Student: The target is an HPr family phosphocarrier protein from Robinsoniella: MMMITMYIQLKSIDAIKEFVDVVSEIDGETELISGRYMIDAKSVIDIYSINLSGPVQLNIRMDHEYNLDRLRKFQVYPDDE

The starting antibody Fv, numbered sequentially along each chain, is: VH: EVQLVESGGGLVQPGGSLRLSCAASGFTSDSSVTHWVRQAPGKGLEWVGLIILGYGGAIYDPKFQDRATISADNSKNTAYLQMNSLRAEDTAVYYCARWQHYRLNYWGQGTLVTVSS VL: DIQMTQSPSSLSASVGDRVTITCRASRDVGRSLNWYQQKPGKAPKVLIYYASNLYEGVPSRFSGSGSGTDYTLTISSLQPEDFATYYCLQTYRDPFTFGQGTKVEIK

The predicted pose of the binder on its target:
Amino acid sequence: MMMITMYIQLKSIDAIKEFVDVVSEIDGETELISGRYMIDAKSVIDIYSINLSGPVQLNIRMDHEYNLDRLRKFQVYPDDE
Amino acid sequence: EVQLVESGGGLVQPGGSLRLSCAASGFTSDSSVTHWVRQAPGKGLEWVGLIILGYGGAIYDPKFQDRATISADNSKNTAYLQMNSLRAEDTAVYYCARWQHYRLNYWGQGTLVTVSS
Amino acid sequence: DIQMTQSPSSLSASVGDRVTITCRASRDVGRSLNWYQQKPGKAPKVLIYYASNLYEGVPSRFSGSGSGTDYTLTISSLQPEDFATYYCLQTYRDPFTFGQGTKVEIK
């Protein structure tokens, strides 16, 4: 079981839909952290309902390595921390 | 007290237009996604679309996209559904509803739209 | 678009009976599946979200199960107040789609 954590930024409905399509191909649990709540990153409707004005944390739990290159376009590094 | 109130229903002729309102009150959440769902008399529920109130983006069922516009007025915490080119099969109760964590947990009472000569 | 097929369309049962309603999706919906109850003249109310989670205040006689394309709502011991129409909703991808509904009548 591998655990990968990254921060992502989603600035448009098109970006949200593309992101969801990418994470939906991952055979594993994918979670976004929004305040106290974890939501399924594959759930497009829950992503529409969270605050996306800043970066959100993505957690991925998977059995084996996946190519995550398609996520890099969404990835950010919170550099004011 | 959390409330959603639809308004603007009524009788309209075929080919006409109507604008429905969904006023929200008592919500403390900054994130607001309002859904529109309709139900023809004696029939099932049908999703029309949604708007992200603060963000302003709208998403539609494709069957309505060329004649429906969902919009919002953030200062009034109100969402709108504009329907054009109305037909008899658009006769329905129109609900607005709010999405929180996996479900539509707040619904208005509905407003009836009747499309008839 | 994802089609949701509910079965049965209607049923009659006695108080105390176990009632099972099924919902089949035309593709995998990843447990993004809700169940709603609607009584005549009223707005729907959520019962079950994310396939199996019971919403606050909903009686424990209601339960949900399933994954992939096949989902089930169960009422373990039917009560007179459970007379209603029940809908599934897939929330996996827009356009979000309801099943056609299941009317439950009490004998």

Tutor: Every structure and every effect on binding here comes from computation, not from experiment.

Student: The first mutant is light F96W, in CDR-L3. What does Phe96 touch, and how does the change fare?

Tutor: Phe96 lies against the target's Val44 and Ile45. With tryptophan, the design is predicted to bind far more weakly. No reliable complex emerges, so I can only infer that the larger ring doesn't fit against this hydrophobic pair.

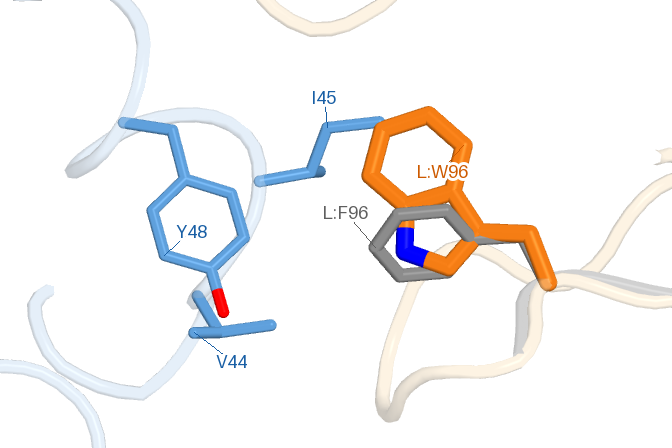
Light F96W laid onto the earlier pose near target Val44, Ile45 and Tyr48, with the old side chain gray, the new one orange and target residues blue. In every panel, a dashed line is a polar contact in that particular model; the discussion ignores those that don't recur across predictions.

Student: What about light S32H, in CDR-L1?

Tutor: Ser32 only grazes the target's Ser43. The modelled interaction gets stronger, making this the best design so far. His32 rests against Ser43, probably covering surface that serine was too short to reach. That seems to outweigh the loss of a hydrogen bond from light Arg93 to the target's Lys42 backbone.

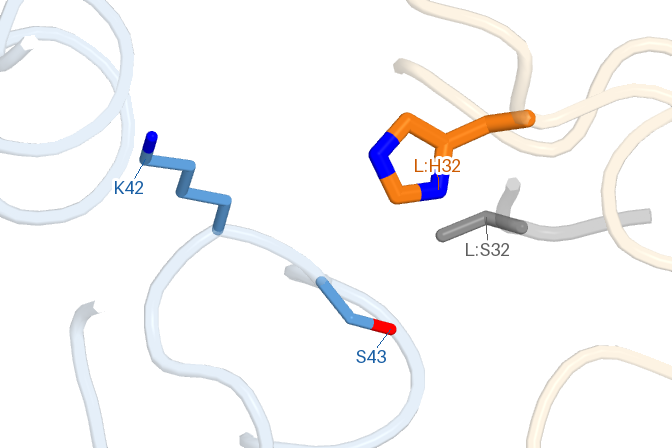
Light S32H with target Lys42 and Ser43.

Student: Keeping His32, what happens with heavy V33E and G57S?

Tutor: Val33 sits against the target's Tyr48 and Ser49, while Gly57 brushes its Ile13. The pair brings a large predicted loss, and the binder's placement becomes uncertain. Burying a carboxylate beside an aromatic ring could be costly, but the serine may contribute too.

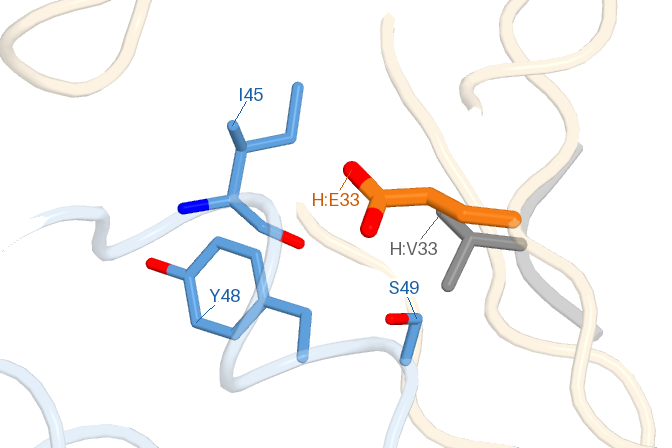
Heavy V33E laid onto the earlier pose, with target Ile45, Tyr48 and Ser49.

Student: And heavy I52Y with I59M, both in CDR-H2?

Tutor: Both isoleucines contact the target's Ile13 and Tyr48. This mutant is predicted to bind much more weakly, with no trustworthy binding arrangement. Compact, branched side chains may fit here better than a long ring or a flexible methionine, though I can't separate the two mutations.

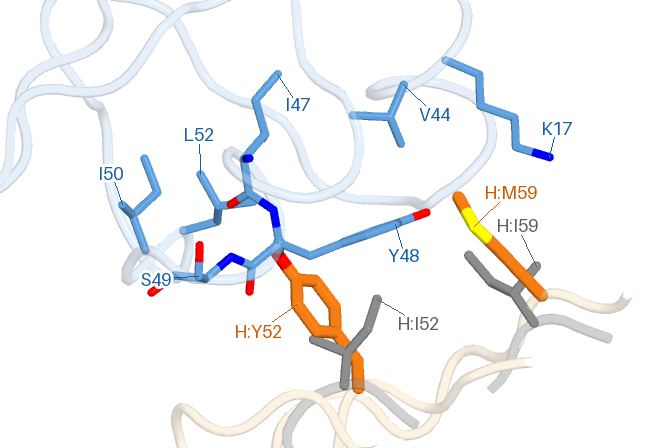
Heavy I52Y and I59M, with target residues including Lys17, Tyr48 and Leu52.

Student: How about heavy S32R with L50E?

Tutor: Heavy Ser32 is just within reach of the target's Ser49, and Leu50 leans on its Tyr48. The modelled interaction gets far weaker, and no dependable structure results. Glutamate would replace a hydrophobic contact with a charge, a plausible cause, although the bulky arginine could also interfere.

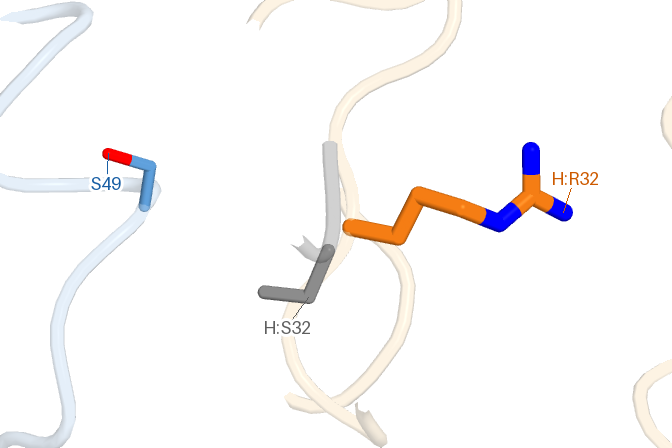
Heavy S32R with target Ser49.

Student: What does light D94S do?

Tutor: Asp94, in CDR-L3, forms a salt bridge with the target's Lys17 and a hydrogen bond with its Tyr48. Serine causes a large predicted loss and leaves the docking unsettled. It is shorter and uncharged, so it cannot keep the salt bridge. This single mutation suggests that the carboxylate anchors the interface.

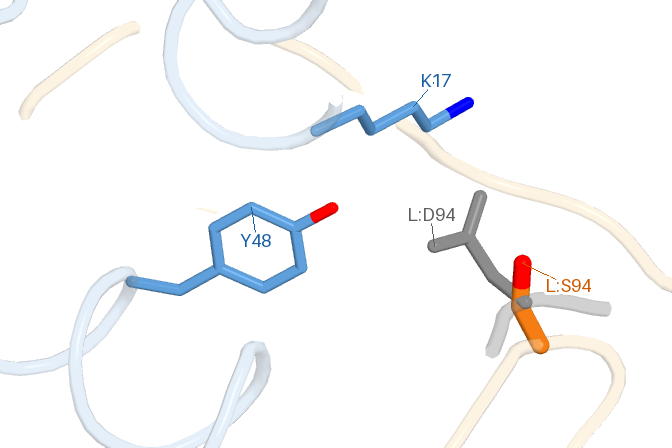
Light D94S with target Lys17 and Tyr48.

Student: And heavy Y102M, in CDR-H3?

Tutor: In the best design so far, Tyr102 only skims the target's Asp40 and Asp46. Predicted binding is about the same, so tyrosine stays. Met102 hydrogen-bonds to Asp46 through its own backbone, which needs no particular side chain. Apparently neither side chain gets much from these acidic neighbours.

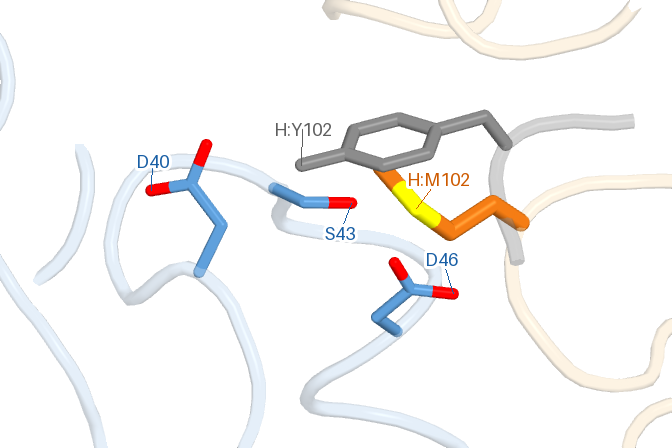
Heavy Y102M with target Asp40, Ser43 and Asp46.

Student: What if light T91L and R93H come together?

Tutor: Thr91 has a glancing contact with the target's Ile45. Arg93 makes a salt bridge to its Asp21 and a hydrogen bond to its Ser24. The mutant is predicted to bind more weakly. Leu91 does meet Ile45, but His93 only brushes Val20 and Val44, and heavy Trp99 loses its contacts with Ile45 and Asp46. Losing arginine's polar links may hurt, as may leucine crowding Trp99.

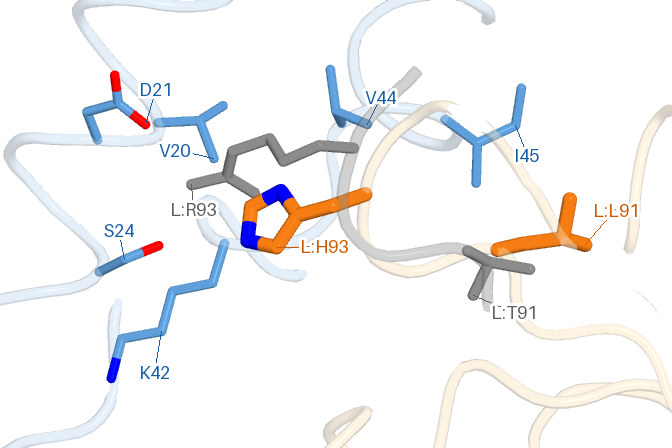
Light T91L and R93H, with target residues including Asp21, Ser24 and Ile45.

Student: Next is heavy G57E with W99F. How does that go?

Tutor: Gly57 hardly reaches the target's Ile13, while Trp99, in CDR-H3, contacts Ile45 and hydrogen-bonds to Asp46. Together they give a predicted gain, and both join the best design so far. Glu57 now lies against Ile13, presumably through its methylene groups. Phe99 keeps the Ile45 contact without the hydrogen bond, and heavy Tyr102 gains contact with the target's Tyr37. Better packing may be the reason, but neither mutation can be credited alone.

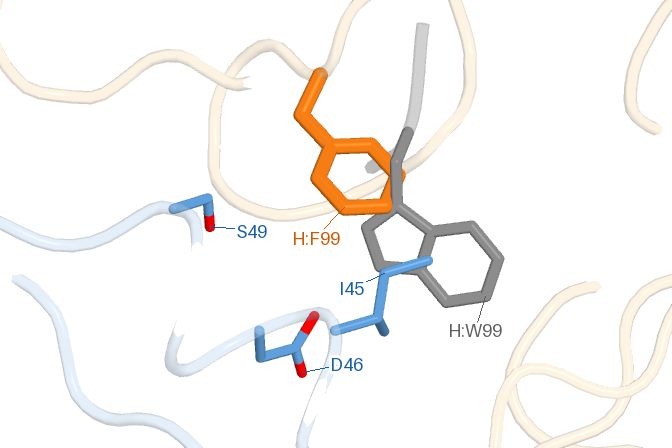
Heavy W99F with target Ile45, Asp46 and Ser49.

Student: From there, what about heavy L50R with F99W?

Tutor: Leu50 contacts the target's Tyr48, and Phe99 its Ile45. The predicted loss is large, with no convincing complex. Tryptophan was tolerated at 99 earlier, so suspicion falls mainly on arginine. Both charges tried at heavy 50 appear in much weaker modelled pairs, hinting that the position needs a hydrophobic residue.

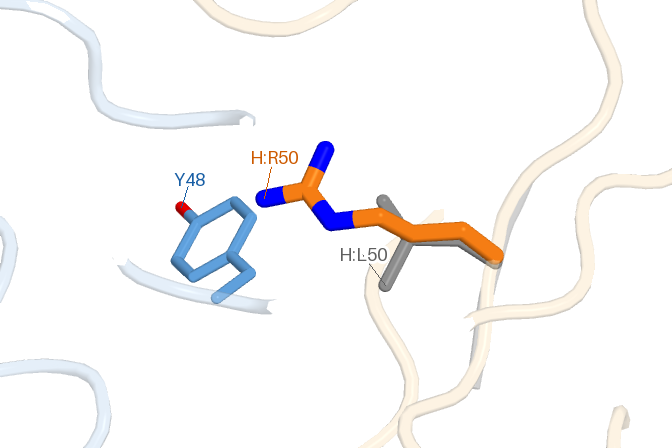
Heavy L50R laid onto the earlier pose, with target Tyr48.

Student: And heavy Y102R with light T91V?

Tutor: Tyr102 now rests on the target's Tyr37 and Ile39, and Thr91 on its Ile45. This mutant is predicted to bind more tightly and becomes the best design so far. Arg102 forms a salt bridge with Asp46, supplying a charge that tyrosine and methionine lack. Val91 keeps the Ile45 contact, with a methyl in place of threonine's hydroxyl. Both suit their neighbours chemically, though their shares of the gain are unknown.

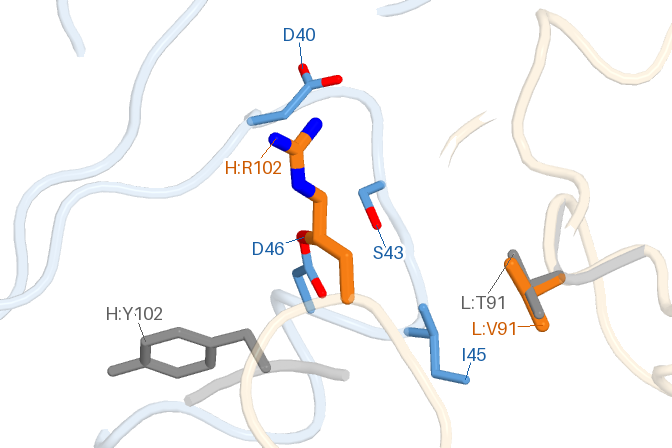
Heavy Y102R and light T91V, with the old binder laid onto the new pose near target Asp40, Ser43, Ile45 and Asp46.

Student: What comes of heavy E57Y with light Y50W?

Tutor: Glu57 contacts the target's Ile13, while light Tyr50, in CDR-L2, has no consistent partner at this stage. The modelled interaction gets weaker. Tyr57 still meets Ile13 and Trp50 reaches Asp40, but heavy Tyr55 loses the target's Ile16 and heavy Ile59 loses Ile13. The new rings may gain their contacts at the expense of existing ones.

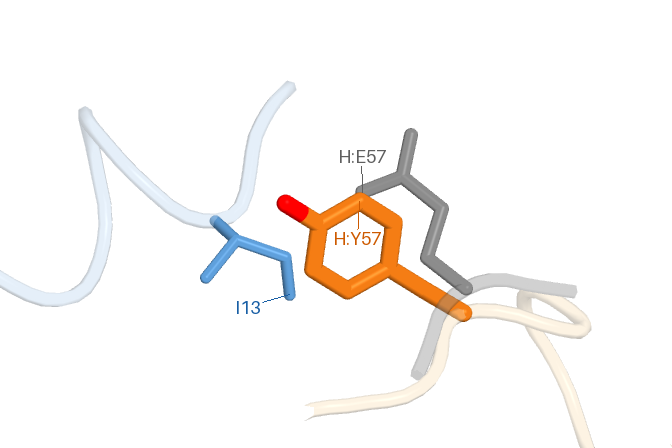
Heavy E57Y with target Ile13.

Student: How about heavy G54Q with light G30R?

Tutor: Neither glycine has a lasting contact with the target. Predicted binding is essentially unchanged, so both glycines stay. Gln54 hydrogen-bonds to the backbone of the target's Ile50 and Leu52 and lies against Leu52, which heavy Tyr55 no longer does. Arg30 touches the target's Ser24 and hydrogen-bonds to its backbone. These additions may only offset the lost contact and the cost of ordering flexible side chains.

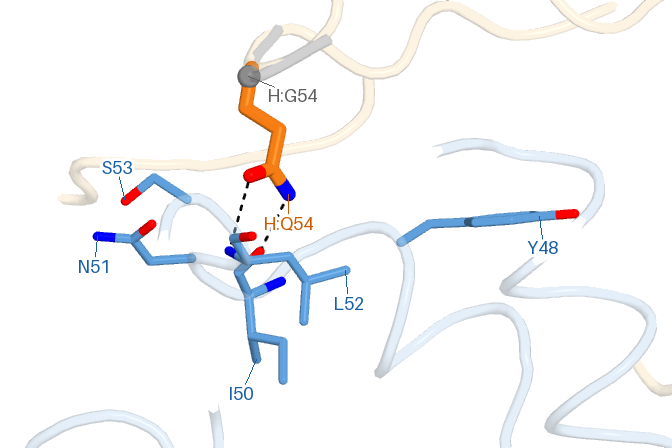
Heavy G54Q, with target residues including Ile50 and Leu52.

Student: What about light V91W with D94M?

Tutor: Val91 sits against the target's Ile45, and Asp94 holds its Lys17 and Tyr48. The mutant is predicted to bind far more weakly, and its position on the target is unclear. Methionine removes the carboxylate, as serine did, while tryptophan adds considerable bulk. Either could be responsible.

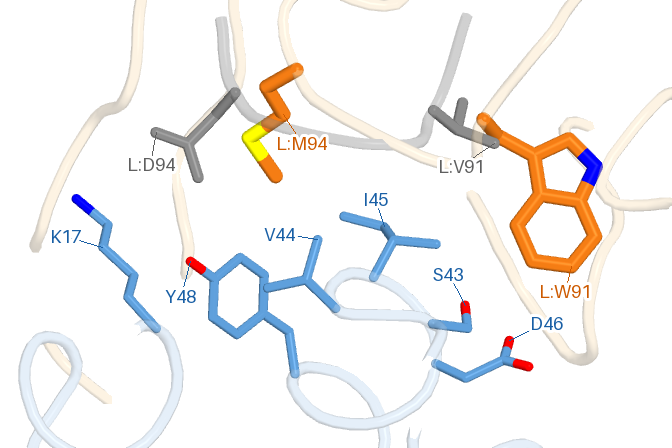
Light V91W and D94M, with target residues including Lys17, Ile45 and Tyr48.

Student: And light V91W alone?

Tutor: This replaces the valine beside Ile45 and leaves Asp94 intact. It still produces a large predicted loss. Trp91 does contact Ile45, so the contacts alone don't explain it. Crowding is plausible, since threonine and valine are accommodated here, while the larger leucine also appears in a mutant with weaker predicted binding.

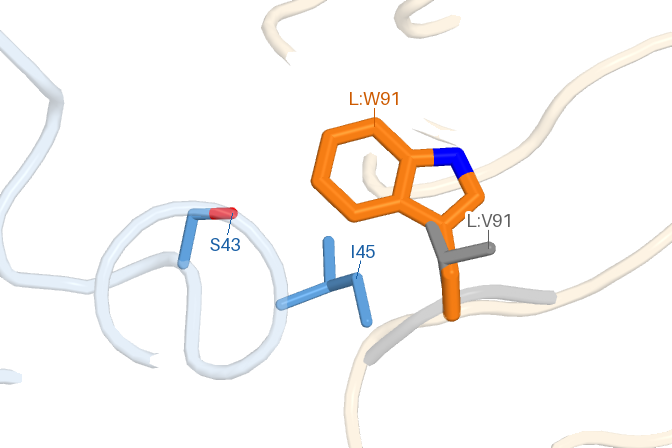
Light V91W with target Ser43 and Ile45.

Student: What happens with heavy I52W and E57L?

Tutor: Ile52 contacts the target's Ile13 and Tyr48, and Glu57 its Ile13. The modelled interaction gets much weaker. Trp52 reaches Ile16, Tyr48 and Leu52 and hydrogen-bonds to the Tyr48 backbone, but neither new residue holds Ile13. Heavy Tyr55 gives up the target's Leu10 backbone and Ile16 for backbone hydrogen bonds to Leu52 and Ser53. Heavy His101 gains a hydrogen bond to Asp46, and light Arg93 loses its bond to Ser24. The pair seems to shift the interface into a poorer fit despite the new contacts.

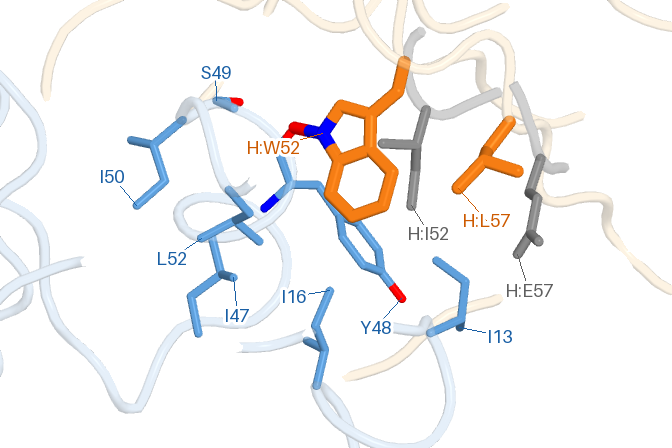
Heavy I52W and E57L, with target residues including Ile13, Ile16, Tyr48 and Leu52.

Student: Which design is best overall?

Tutor: The one carrying light S32H and T91V with heavy G57E, W99F and Y102R. It has a confidently modelled interface and is predicted to bind far more tightly than the starting design.

Its sequence is: VH: EVQLVESGGGLVQPGGSLRLSCAASGFTSDSSVTHWVRQAPGKGLEWVGLIILGYGEAIYDPKFQDRATISADNSKNTAYLQMNSLRAEDTAVYYCARFQHRRLNYWGQGTLVTVSS VL: DIQMTQSPSSLSASVGDRVTITCRASRDVGRHLNWYQQKPGKAPKVLIYYASNLYEGVPSRFSGSGSGTDYTLTISSLQPEDFATYYCLQVYRDPFTFGQGTKVEIK

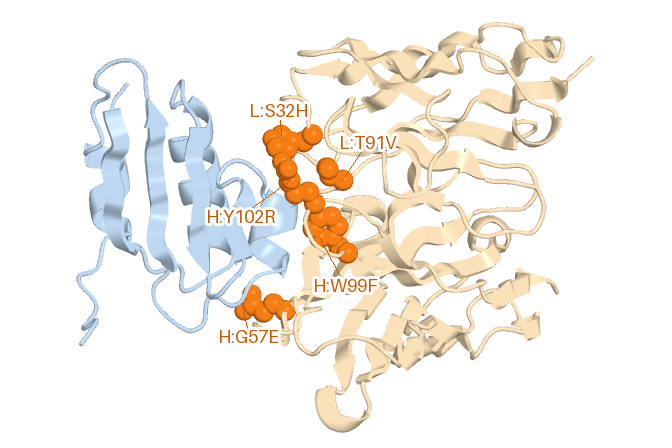
The final complex, with the target pale blue, the binder pale orange and side chains that differ from the start as orange spheres.

Student: So what does this target want from a binder?

Tutor: The predictions favor a close hydrophobic fit around the target's helical residues Ile13, Val44, Ile45 and Tyr48. Ile45 is surrounded by heavy His35 and Phe99 and light Val91 and Phe96, with the last also covering Val44. Tyr48 takes aliphatic side chains at heavy 33, 50, 52 and 59. Heavy Glu57 adds cover on Ile13, heavy Tyr55 on Ile16 and Leu52, and light His32 on Ser43.

Around that core, they favor complementary charges: light Asp94 for the target's Lys17, light Arg93 for Asp21 and heavy Arg102 for Asp46. The evidence is most direct for Asp94.

They argue against removing that aspartate or putting tryptophan at light 91 or 96. Less certainly, because those mutations come in pairs, they disfavor charges at heavy 33 or 50 and large rings at heavy 52. Extra contacts bring no assured predicted gain, particularly when they displace existing ones.